# Side-chain replacements in a nanobody against a cupin domain protein

The target is an (S)-ureidoglycine aminohydrolase cupin domain-containing protein.

Target sequence: MTRETILKFGTVEHADAGDLAGWIVVEGRPTMQTAVQHTTADGKVLSGTWRATPGTYHATYTDYEFVHMIAGRIIITPDGGTPVEVGPGDAFVVEADFKGTWKIIEPVTKHFVVRVG

Starting nanobody, numbered sequentially along the chain: DVQLVESGGGLVQPGGSLRLSCAASGFTFDDYSMGWFRQAPGKEREFIGAINRDSGHAYYAVSEKGRFTISRDNSKNTLYLQMNSLRPEDTAVYYCAAARKGQYISDREGSYTYWGQGTLVTVSS

Backbone model:
């Protein structure tokens, strides 16, 4: 039987992952859900869908992350830096040493790719 | 010198319970999400579940929610797996593992940096 080499992400029917490590709530009562939909055989690249409700987190990164926004609106502010607003259709990178706030203004859906290590 | 040492395995009758422990040393336990895996004879190692470092929320890879409970005690640098209503198909070597310090947890072995040597659980009448 042949392993699939093209994996299409469909609608996420369930997302039952734990909270993101390094993220703490600093305003409101946001919640998040994570669905890891693909992991490379060596476990170092993870791809999937993330959802969150309005509120503010402070996030401490250790991994490079690529994001494509599907829905929602976020103001992302590096500690000591200039706020960046992102919305549907935007694509961006969060560097592995990022520390800062994610202020979720409208409910978010994003696709992500993370390189661990 | 990181060490993860599982204990609590042994022989138990069907329907019984066991609590496995994983003692951690050599790293800052509170900074790591932790997972449990098992490998039955002749099978590949499979993911059981994991528990996040920040929230303490546990999640499980299979529909066995309710039989197995993952918890951690950061003051003792210890991860636990409570197994209830054990069945012969739960017979396996059980491993604890520590994920690298990062945002996302995967059910894939490659996302875990440190591994214990395993403890054998045998469920047999």
């Amino acid at each position: 039987m042949t392993r699939e080499t093209i994996l299409k992400f469909g609608t996420v029917e369930h997302a039952d992952a734990g909270d993101l490590a390094g993220w703490i709530v600093v305003e409101g009562r946001p919640t998040m859900q994570t669905a890891v939909q693909h992991t490379t055989a060596d476990g170092k690249v993870l791809s999937g869908t993330w959802r969150a409700t309005p509120g503010t987190y402070h996030a401490t990164y250790t991994d490079y992350e690529f994001v494509h926004m599907i829905a929602g609106r976020i103001i992302i502010t590096p500690d000591g830096g200039t706020p960046v607003e992102v919305g549907p259709g935007d694509a961006f990178v969060v560097e592995a040493d990022f520390k800062g706030t994610w202020k979720i203004i409208e409910p978010v859906t994003k696709h992500f790719v993370v390189r661990v290590g | 010198d990181v060490q993860l040492v599982e204990s609590g395995g042994g022989l138990v009758q069907p329907g019984g319970s066991l609590r496995l422990s994983c003692a951690a040393s050599g790293f800052t336990f509170d900074d790591y999400s932790m997972g449990w895996f098992r490998q039955a004879p002749g099978k590949e190692r499979e993911f059981i579940g994991a528990i996040n470092r920040d929230s303490g929320h546990a999640y499980y890879a299979v529909s066995e929610k309710g039989r197995f409970t993952i918890s951690r005690d950061n003051s003792k640098n210890t991860l636990y797996l409570q197994m209830n209503s054990l069945r012969p198909e739960d017979t396996a070597v059980y491993y604890c593992a520590a994920a690298r310090k990062g945002q996302y947890i995967s059910d894939r072995e490659g996302s875990y940096t440190y591994w214990g040597q395993g403890t054998l659980v045998t469920v047999s009448s």

All structures and binding outcomes here are computed predictions, not laboratory measurements.

## Round 1: Arg53 to His and Gln103 to Phe

The variant with Arg53 to His and Gln103 to Phe, set against the starting nanobody as reference, is a weaker predicted binder. In the reference, Arg53 in CDR2 only grazes the target, whereas Gln103 in CDR3 lies against target Tyr61 and Asp63 and hydrogen-bonds to the latter's backbone. Phenylalanine has no amide to offer, a possible cause, but the variant cannot be placed reliably on the target.

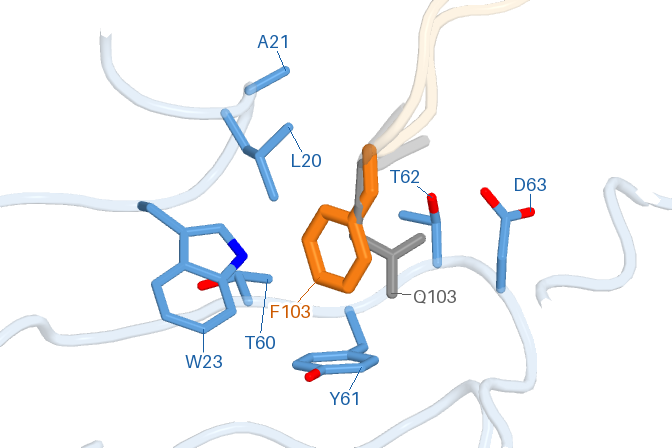
Gln103 to Phe near target Ala21, Tyr61 and Asp63, with the old side chain gray, the new one orange and target residues blue. Each close-up shows one of several predicted models, with close polar atoms joined by dashes; some don't hold up in repeat predictions, and the text doesn't count them.

## Round 2: Ser106 to Val and Gly110 to Gln

Binding is modelled for Ser106 to Val with Gly110 to Gln, both in CDR3, and the pair hurts it. Ser106 hydrogen-bonds to target Thr39, while Gly110 skims target Asp42 and Gly43. Valine removes a hydroxyl and glutamine adds bulk. Either could matter, and no dependable model of the complex emerges to distinguish them.

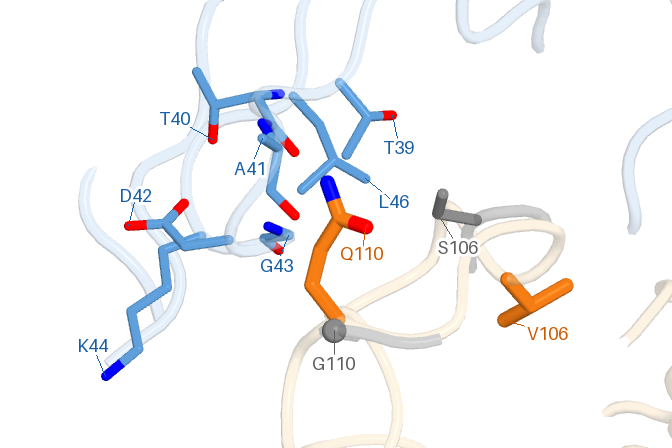
Ser106 to Val and Gly110 to Gln, overlaid on the reference pose near target Thr39, Asp42 and Gly43.

## Round 3: Asn52 to Tyr and Tyr104 to Thr

For predicted binding, Asn52 to Tyr with Tyr104 to Thr makes the nanobody inferior to the reference. Asn52 in CDR2 hydrogen-bonds to the backbone of target Asp19. Tyr104 in CDR3 nestles among target Leu20, Thr34, Phe112 and Val114 and hydrogen-bonds to Glu65 and Lys110. Threonine is probably too short to fill that site, though the variant's placement is uncertain and neither replacement is tested alone.

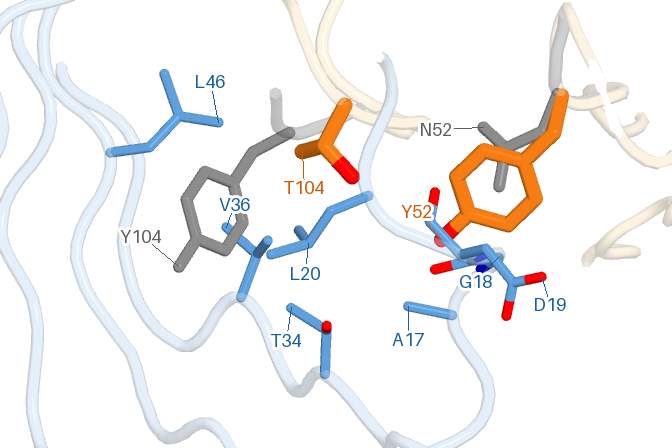
Tyr104 to Thr and Asn52 to Tyr, overlaid on the reference pose near target Asp19, Leu20 and Thr34.

## Round 4: Gly102 to His and Arg108 to Met

Set against the reference, the variant with Gly102 to His and Arg108 to Met is expected to bind more weakly. In CDR3, the Gly102 backbone hydrogen-bonds to target Thr62, and Arg108 rests on target Thr39. A ring in place of glycine might disturb the loop, but without a trustworthy pose the cause stays open. The starting nanobody remains the reference.

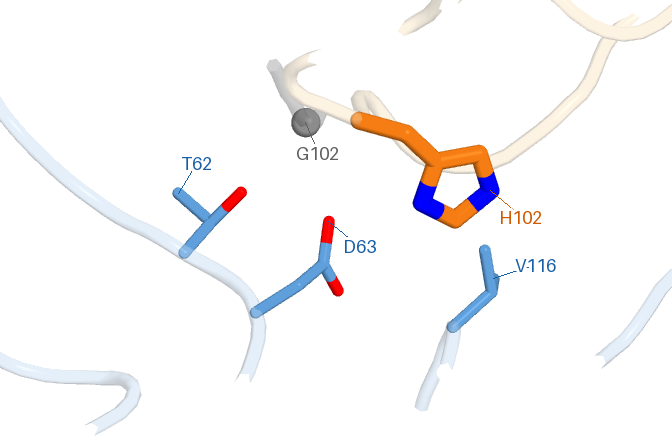
Gly102 to His beside target Thr62, Asp63 and Val116.

## Round 5: Ser111 to Tyr

Binding is computed for Ser111 to Tyr, which helps it greatly. This CDR3 position trades a hydrogen bond to the backbone of target Gly43 for packing against target Leu46 and Val116. Elsewhere, binder Gln103 gains hydrogen bonds to target Thr62, and binder Tyr104 reaches target Val36. The ring likely covers hydrophobic surface that serine cannot and helps seat the loop. This variant becomes the reference.

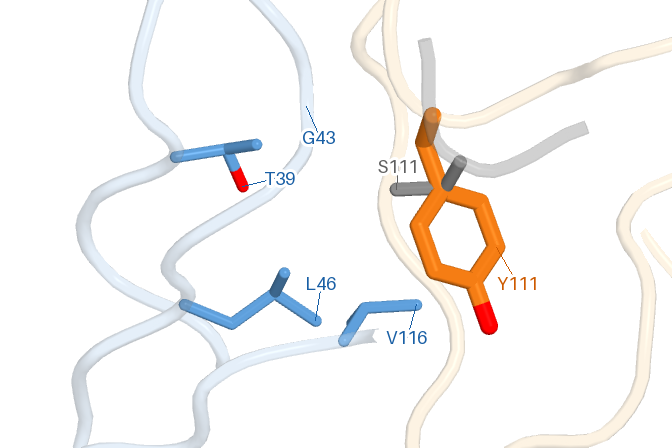
Ser111 to Tyr among target Gly43, Leu46 and Val116.

## Round 6: Gly102 to Lys

In terms of predicted binding, Gly102 to Lys makes the nanobody far inferior to the reference. Where glycine makes only glancing contact, lysine forms a salt bridge with target Asp63 and leans on Val116. However, binder Gln103 loses its hydrogen bonds to target Thr62, and binder Arg53 leaves target Ala21. The attractive charge pair apparently costs more than it returns.

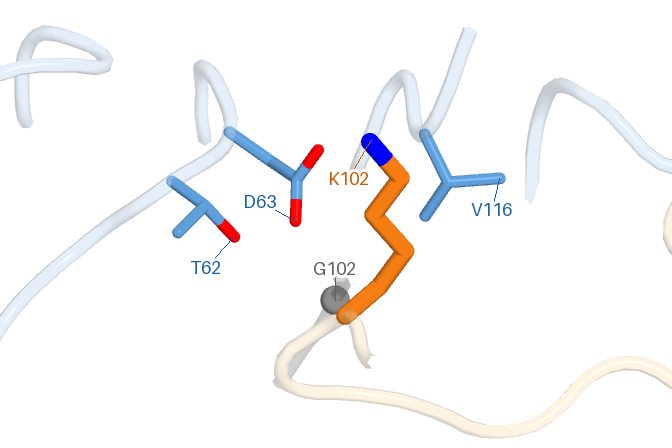
Gly102 to Lys beside target Thr62, Asp63 and Val116.

## Round 7: Gly102 to Arg

The Gly102 to Arg variant, compared with the reference, is a much weaker predicted binder. Arginine also pairs with target Asp63 and contacts Val116, while binder Gln103 loses its bond to the target Thr62 backbone and binder Arg53 again leaves target Ala21. The repetition suggests that a long side chain here displaces its neighbors, so glycine stays.

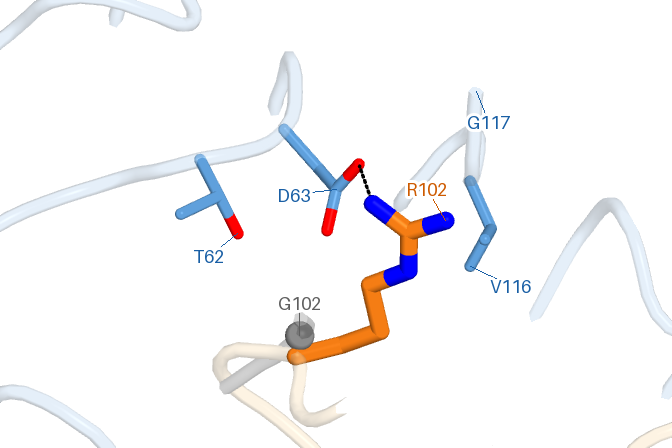
Gly102 to Arg near target Asp63, Val116 and Gly117.

## Round 8: Asn52 to Phe and Thr113 to Asp

Binding is modelled for Asn52 to Phe with Thr113 to Asp, and together they help it. Position 52 exchanges its hydrogen bond to the target Asp19 backbone for nonpolar contact with target Leu20 and Ala21. Position 113 in CDR3 has no lasting target contact before or after. The phenyl ring is thus the visible change, although an indirect contribution from aspartate cannot be excluded. Both replacements enter the reference.

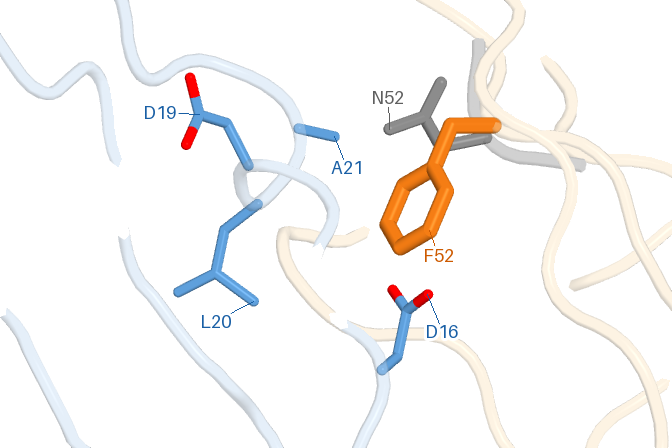
Asn52 to Phe near target Asp19, Leu20 and Ala21.

## Round 9: Asp54 to Ile and Tyr104 to Ser

Asp54 to Ile with Tyr104 to Ser is expected to make the nanobody a far poorer binder than the reference. Asp54 in CDR2 touches target Ala21 and hydrogen-bonds to the Gly22 backbone, while Tyr104 fills its largely hydrophobic site and bonds to target Glu65. The variant yields no reliable pose. Losing the ring is a plausible cause, as in round 3, but so is losing the polar group at 54.

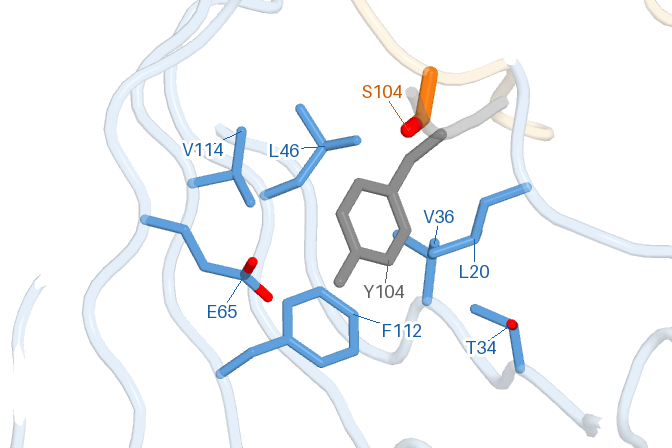
Tyr104 to Ser, overlaid on the reference pose among target Leu20, Glu65, Phe112 and Val114.

## Round 10: Arg100 to Asn and Arg108 to Thr

The variant with Arg100 to Asn and Arg108 to Thr, set against the reference, is a stronger predicted binder. The shorter CDR3 residues still touch target Val116 and Thr39, respectively, though position 108 loses a hydrogen bond to the Thr39 backbone. Binder Gln103 gains packing against target Ala21, and binder Tyr104 exchanges packing on target Glu65 for Leu46. Trimming flexible, charged side chains may let the loop settle better. Both replacements are carried forward in the reference.

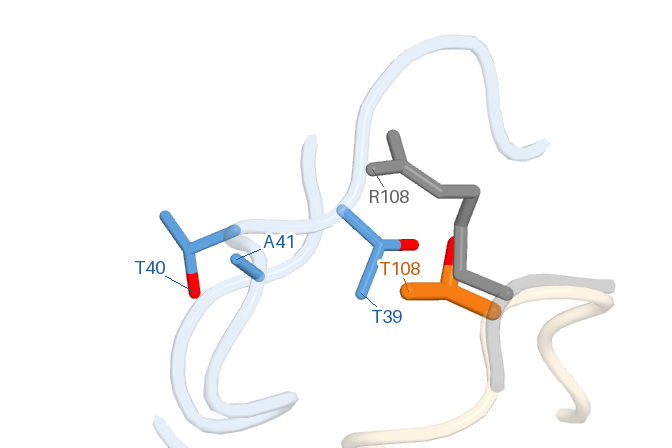
Arg108 to Thr beside target Thr39, Thr40 and Ala41.

## Round 11: Ile105 to Val and Tyr111 to Gly

Binding is computed for Ile105 to Val with Tyr111 to Gly, and the pair hurts it severely. Ile105 in CDR3 only brushes target Val36, and valine makes no steady contact. Glycine at 111 abandons target Leu46 and Val116, and the bond from binder Ser106 to target Thr39 also disappears. Given round 5, the missing ring is the likelier cause, despite a regained hydrogen bond from binder Tyr104 to target Lys110.

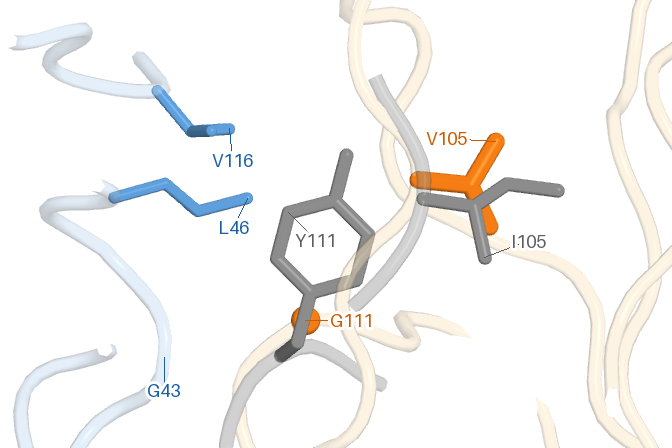
Tyr111 to Gly and Ile105 to Val, with target Gly43, Leu46 and Val116.

## Round 12: Arg53 to Leu and Gln103 to Arg

For modelled binding, Arg53 to Leu with Gln103 to Arg leaves the nanobody far inferior to the reference. Leucine loses Arg53's contact with target Ala21. Arg103 still touches Ala21 but lacks glutamine's hydrogen bonds to target Ala21, Thr62 and Asp63, and binder Asp54 releases target Gly22. Arginine is longer than glutamine and its side chain cannot accept hydrogen bonds, so it may fit this site poorly.

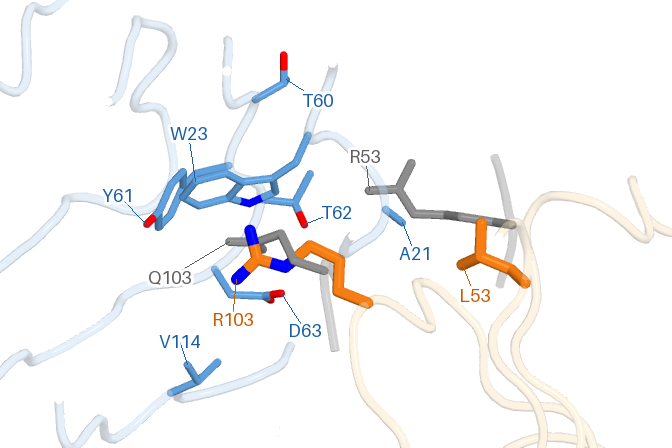
Gln103 to Arg and Arg53 to Leu near target Ala21, Tyr61, Thr62 and Asp63.

## Round 13: Phe52 to Tyr

The Phe52 to Tyr variant, set against the reference, is predicted to be a roughly equivalent binder. The ring stays on target Leu20 and Ala21 and adds packing and a hydrogen bond with Asp16, while binder Tyr59 and Tyr60 gain bonds to target His14. These polar contacts may only repay the cost of displacing water. Phe52 stays, but the tolerance for tyrosine points toward Tyr104 to Thr as the problem in round 3.

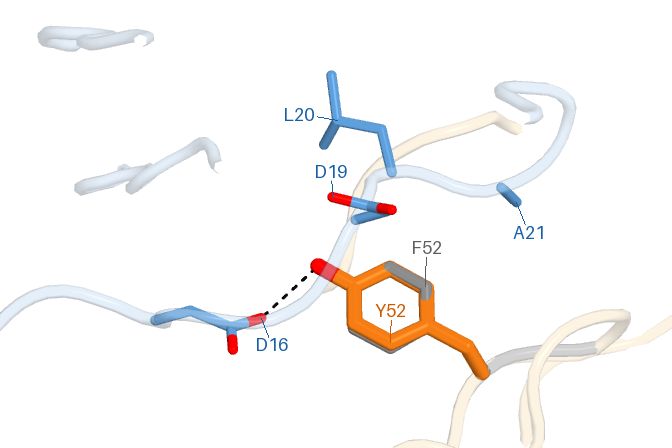
Phe52 to Tyr near target Asp16, Leu20 and Ala21.

## Round 14: Arg53 to Gln and Tyr111 to Gly

Binding is modelled for Arg53 to Gln with Tyr111 to Gly, which together hurt it greatly. Glutamine keeps only a faint version of arginine's contact with target Ala21. Glycine again gives up target Leu46 and Val116, and binder Asn100 also slips off Val116. The large loss shared with round 11 supports a central role for Tyr111.

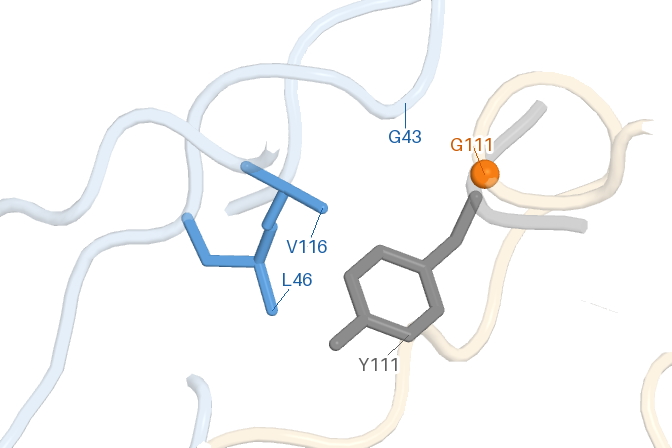
Tyr111 to Gly beside target Gly43, Leu46 and Val116.

## Round 15: Arg53 to Lys and Gln103 to Arg

In predicted binding, Arg53 to Lys with Gln103 to Arg puts the nanobody far below the reference. Lysine preserves the charge at 53 but loses target Ala21. Arg103 lies against target Leu20, Ala21 and Tyr61 without glutamine's hydrogen bonds, and the binder Lys101 backbone releases target Thr62. Packing seems a poor substitute for this network, although position 53 changes in every Gln103 variant and may share responsibility.

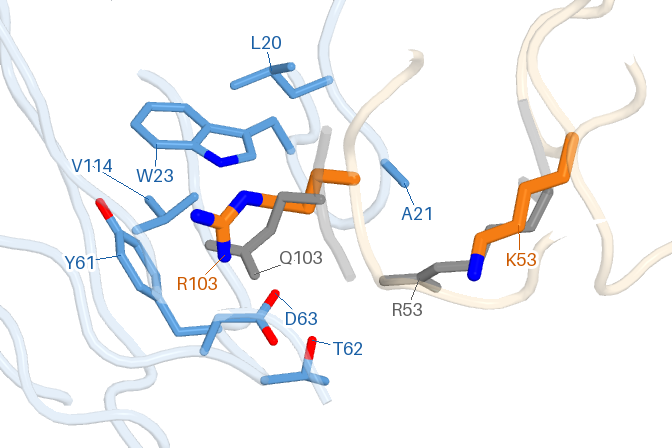
Gln103 to Arg and Arg53 to Lys near target Leu20, Ala21, Tyr61 and Thr62.

## Round 16: Phe52 to Trp and His57 to Met

Compared with the reference, the variant with Phe52 to Trp and His57 to Met is a much weaker predicted binder. Tryptophan keeps target Leu20 but exchanges Ala21 for Asp16. His57 in CDR2 hydrogen-bonds to target Asp16 and the Gly18 backbone, whereas methionine finds no stable contact. The larger ring, the lost bonds or both may be responsible, and neither replacement is kept.

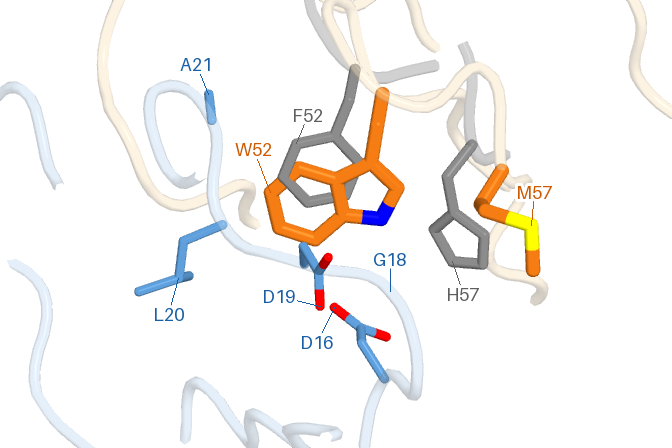
Phe52 to Trp and His57 to Met near target Asp16, Gly18, Leu20 and Ala21.

## The resulting design

The best design is the reference from round 10, predicted to bind far better than the start, with a confidently modelled interface. It carries Asn52 to Phe, Arg100 to Asn, Arg108 to Thr, Ser111 to Tyr and Thr113 to Asp.

Final sequence: DVQLVESGGGLVQPGGSLRLSCAASGFTFDDYSMGWFRQAPGKEREFIGAIFRDSGHAYYAVSEKGRFTISRDNSKNTLYLQMNSLRPEDTAVYYCAAANKGQYISDTEGYYDYWGQGTLVTVSS

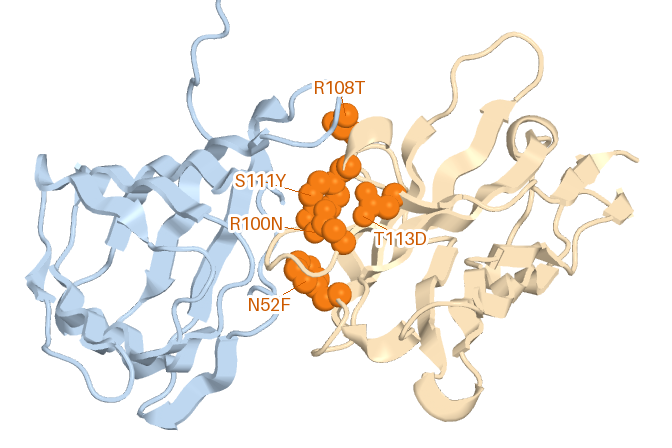
The whole final complex, with the target pale blue, the binder pale orange and side chains that differ from the start as orange spheres.

## What this target wants from a binder

The predictions favor aromatic rings on the target's hydrophobic patches. Binder Tyr111, on target Leu46 and Val116, has the clearest support. Binder Tyr104 fills the site around target Leu20, Phe112 and Val114 while bonding to Glu65, and Phe or Tyr at binder position 52 covers target Leu20 and Ala21.

Around these rings, the favored designs keep polar binder residues: Gln103 for target Thr62 and Asp63, Asp54 for Gly22, His57 for Asp16 and Gly18, and Ser106 for Thr39. They also retain Arg53 and prefer Asn100 and Thr108 to arginines, though all this evidence comes from paired replacements.

The predictions argue against long side chains at binder position 102, small ones at 104 or 111, and replacements that gain a new contact, even a salt bridge, at the expense of the hydrogen bonds around Gln103.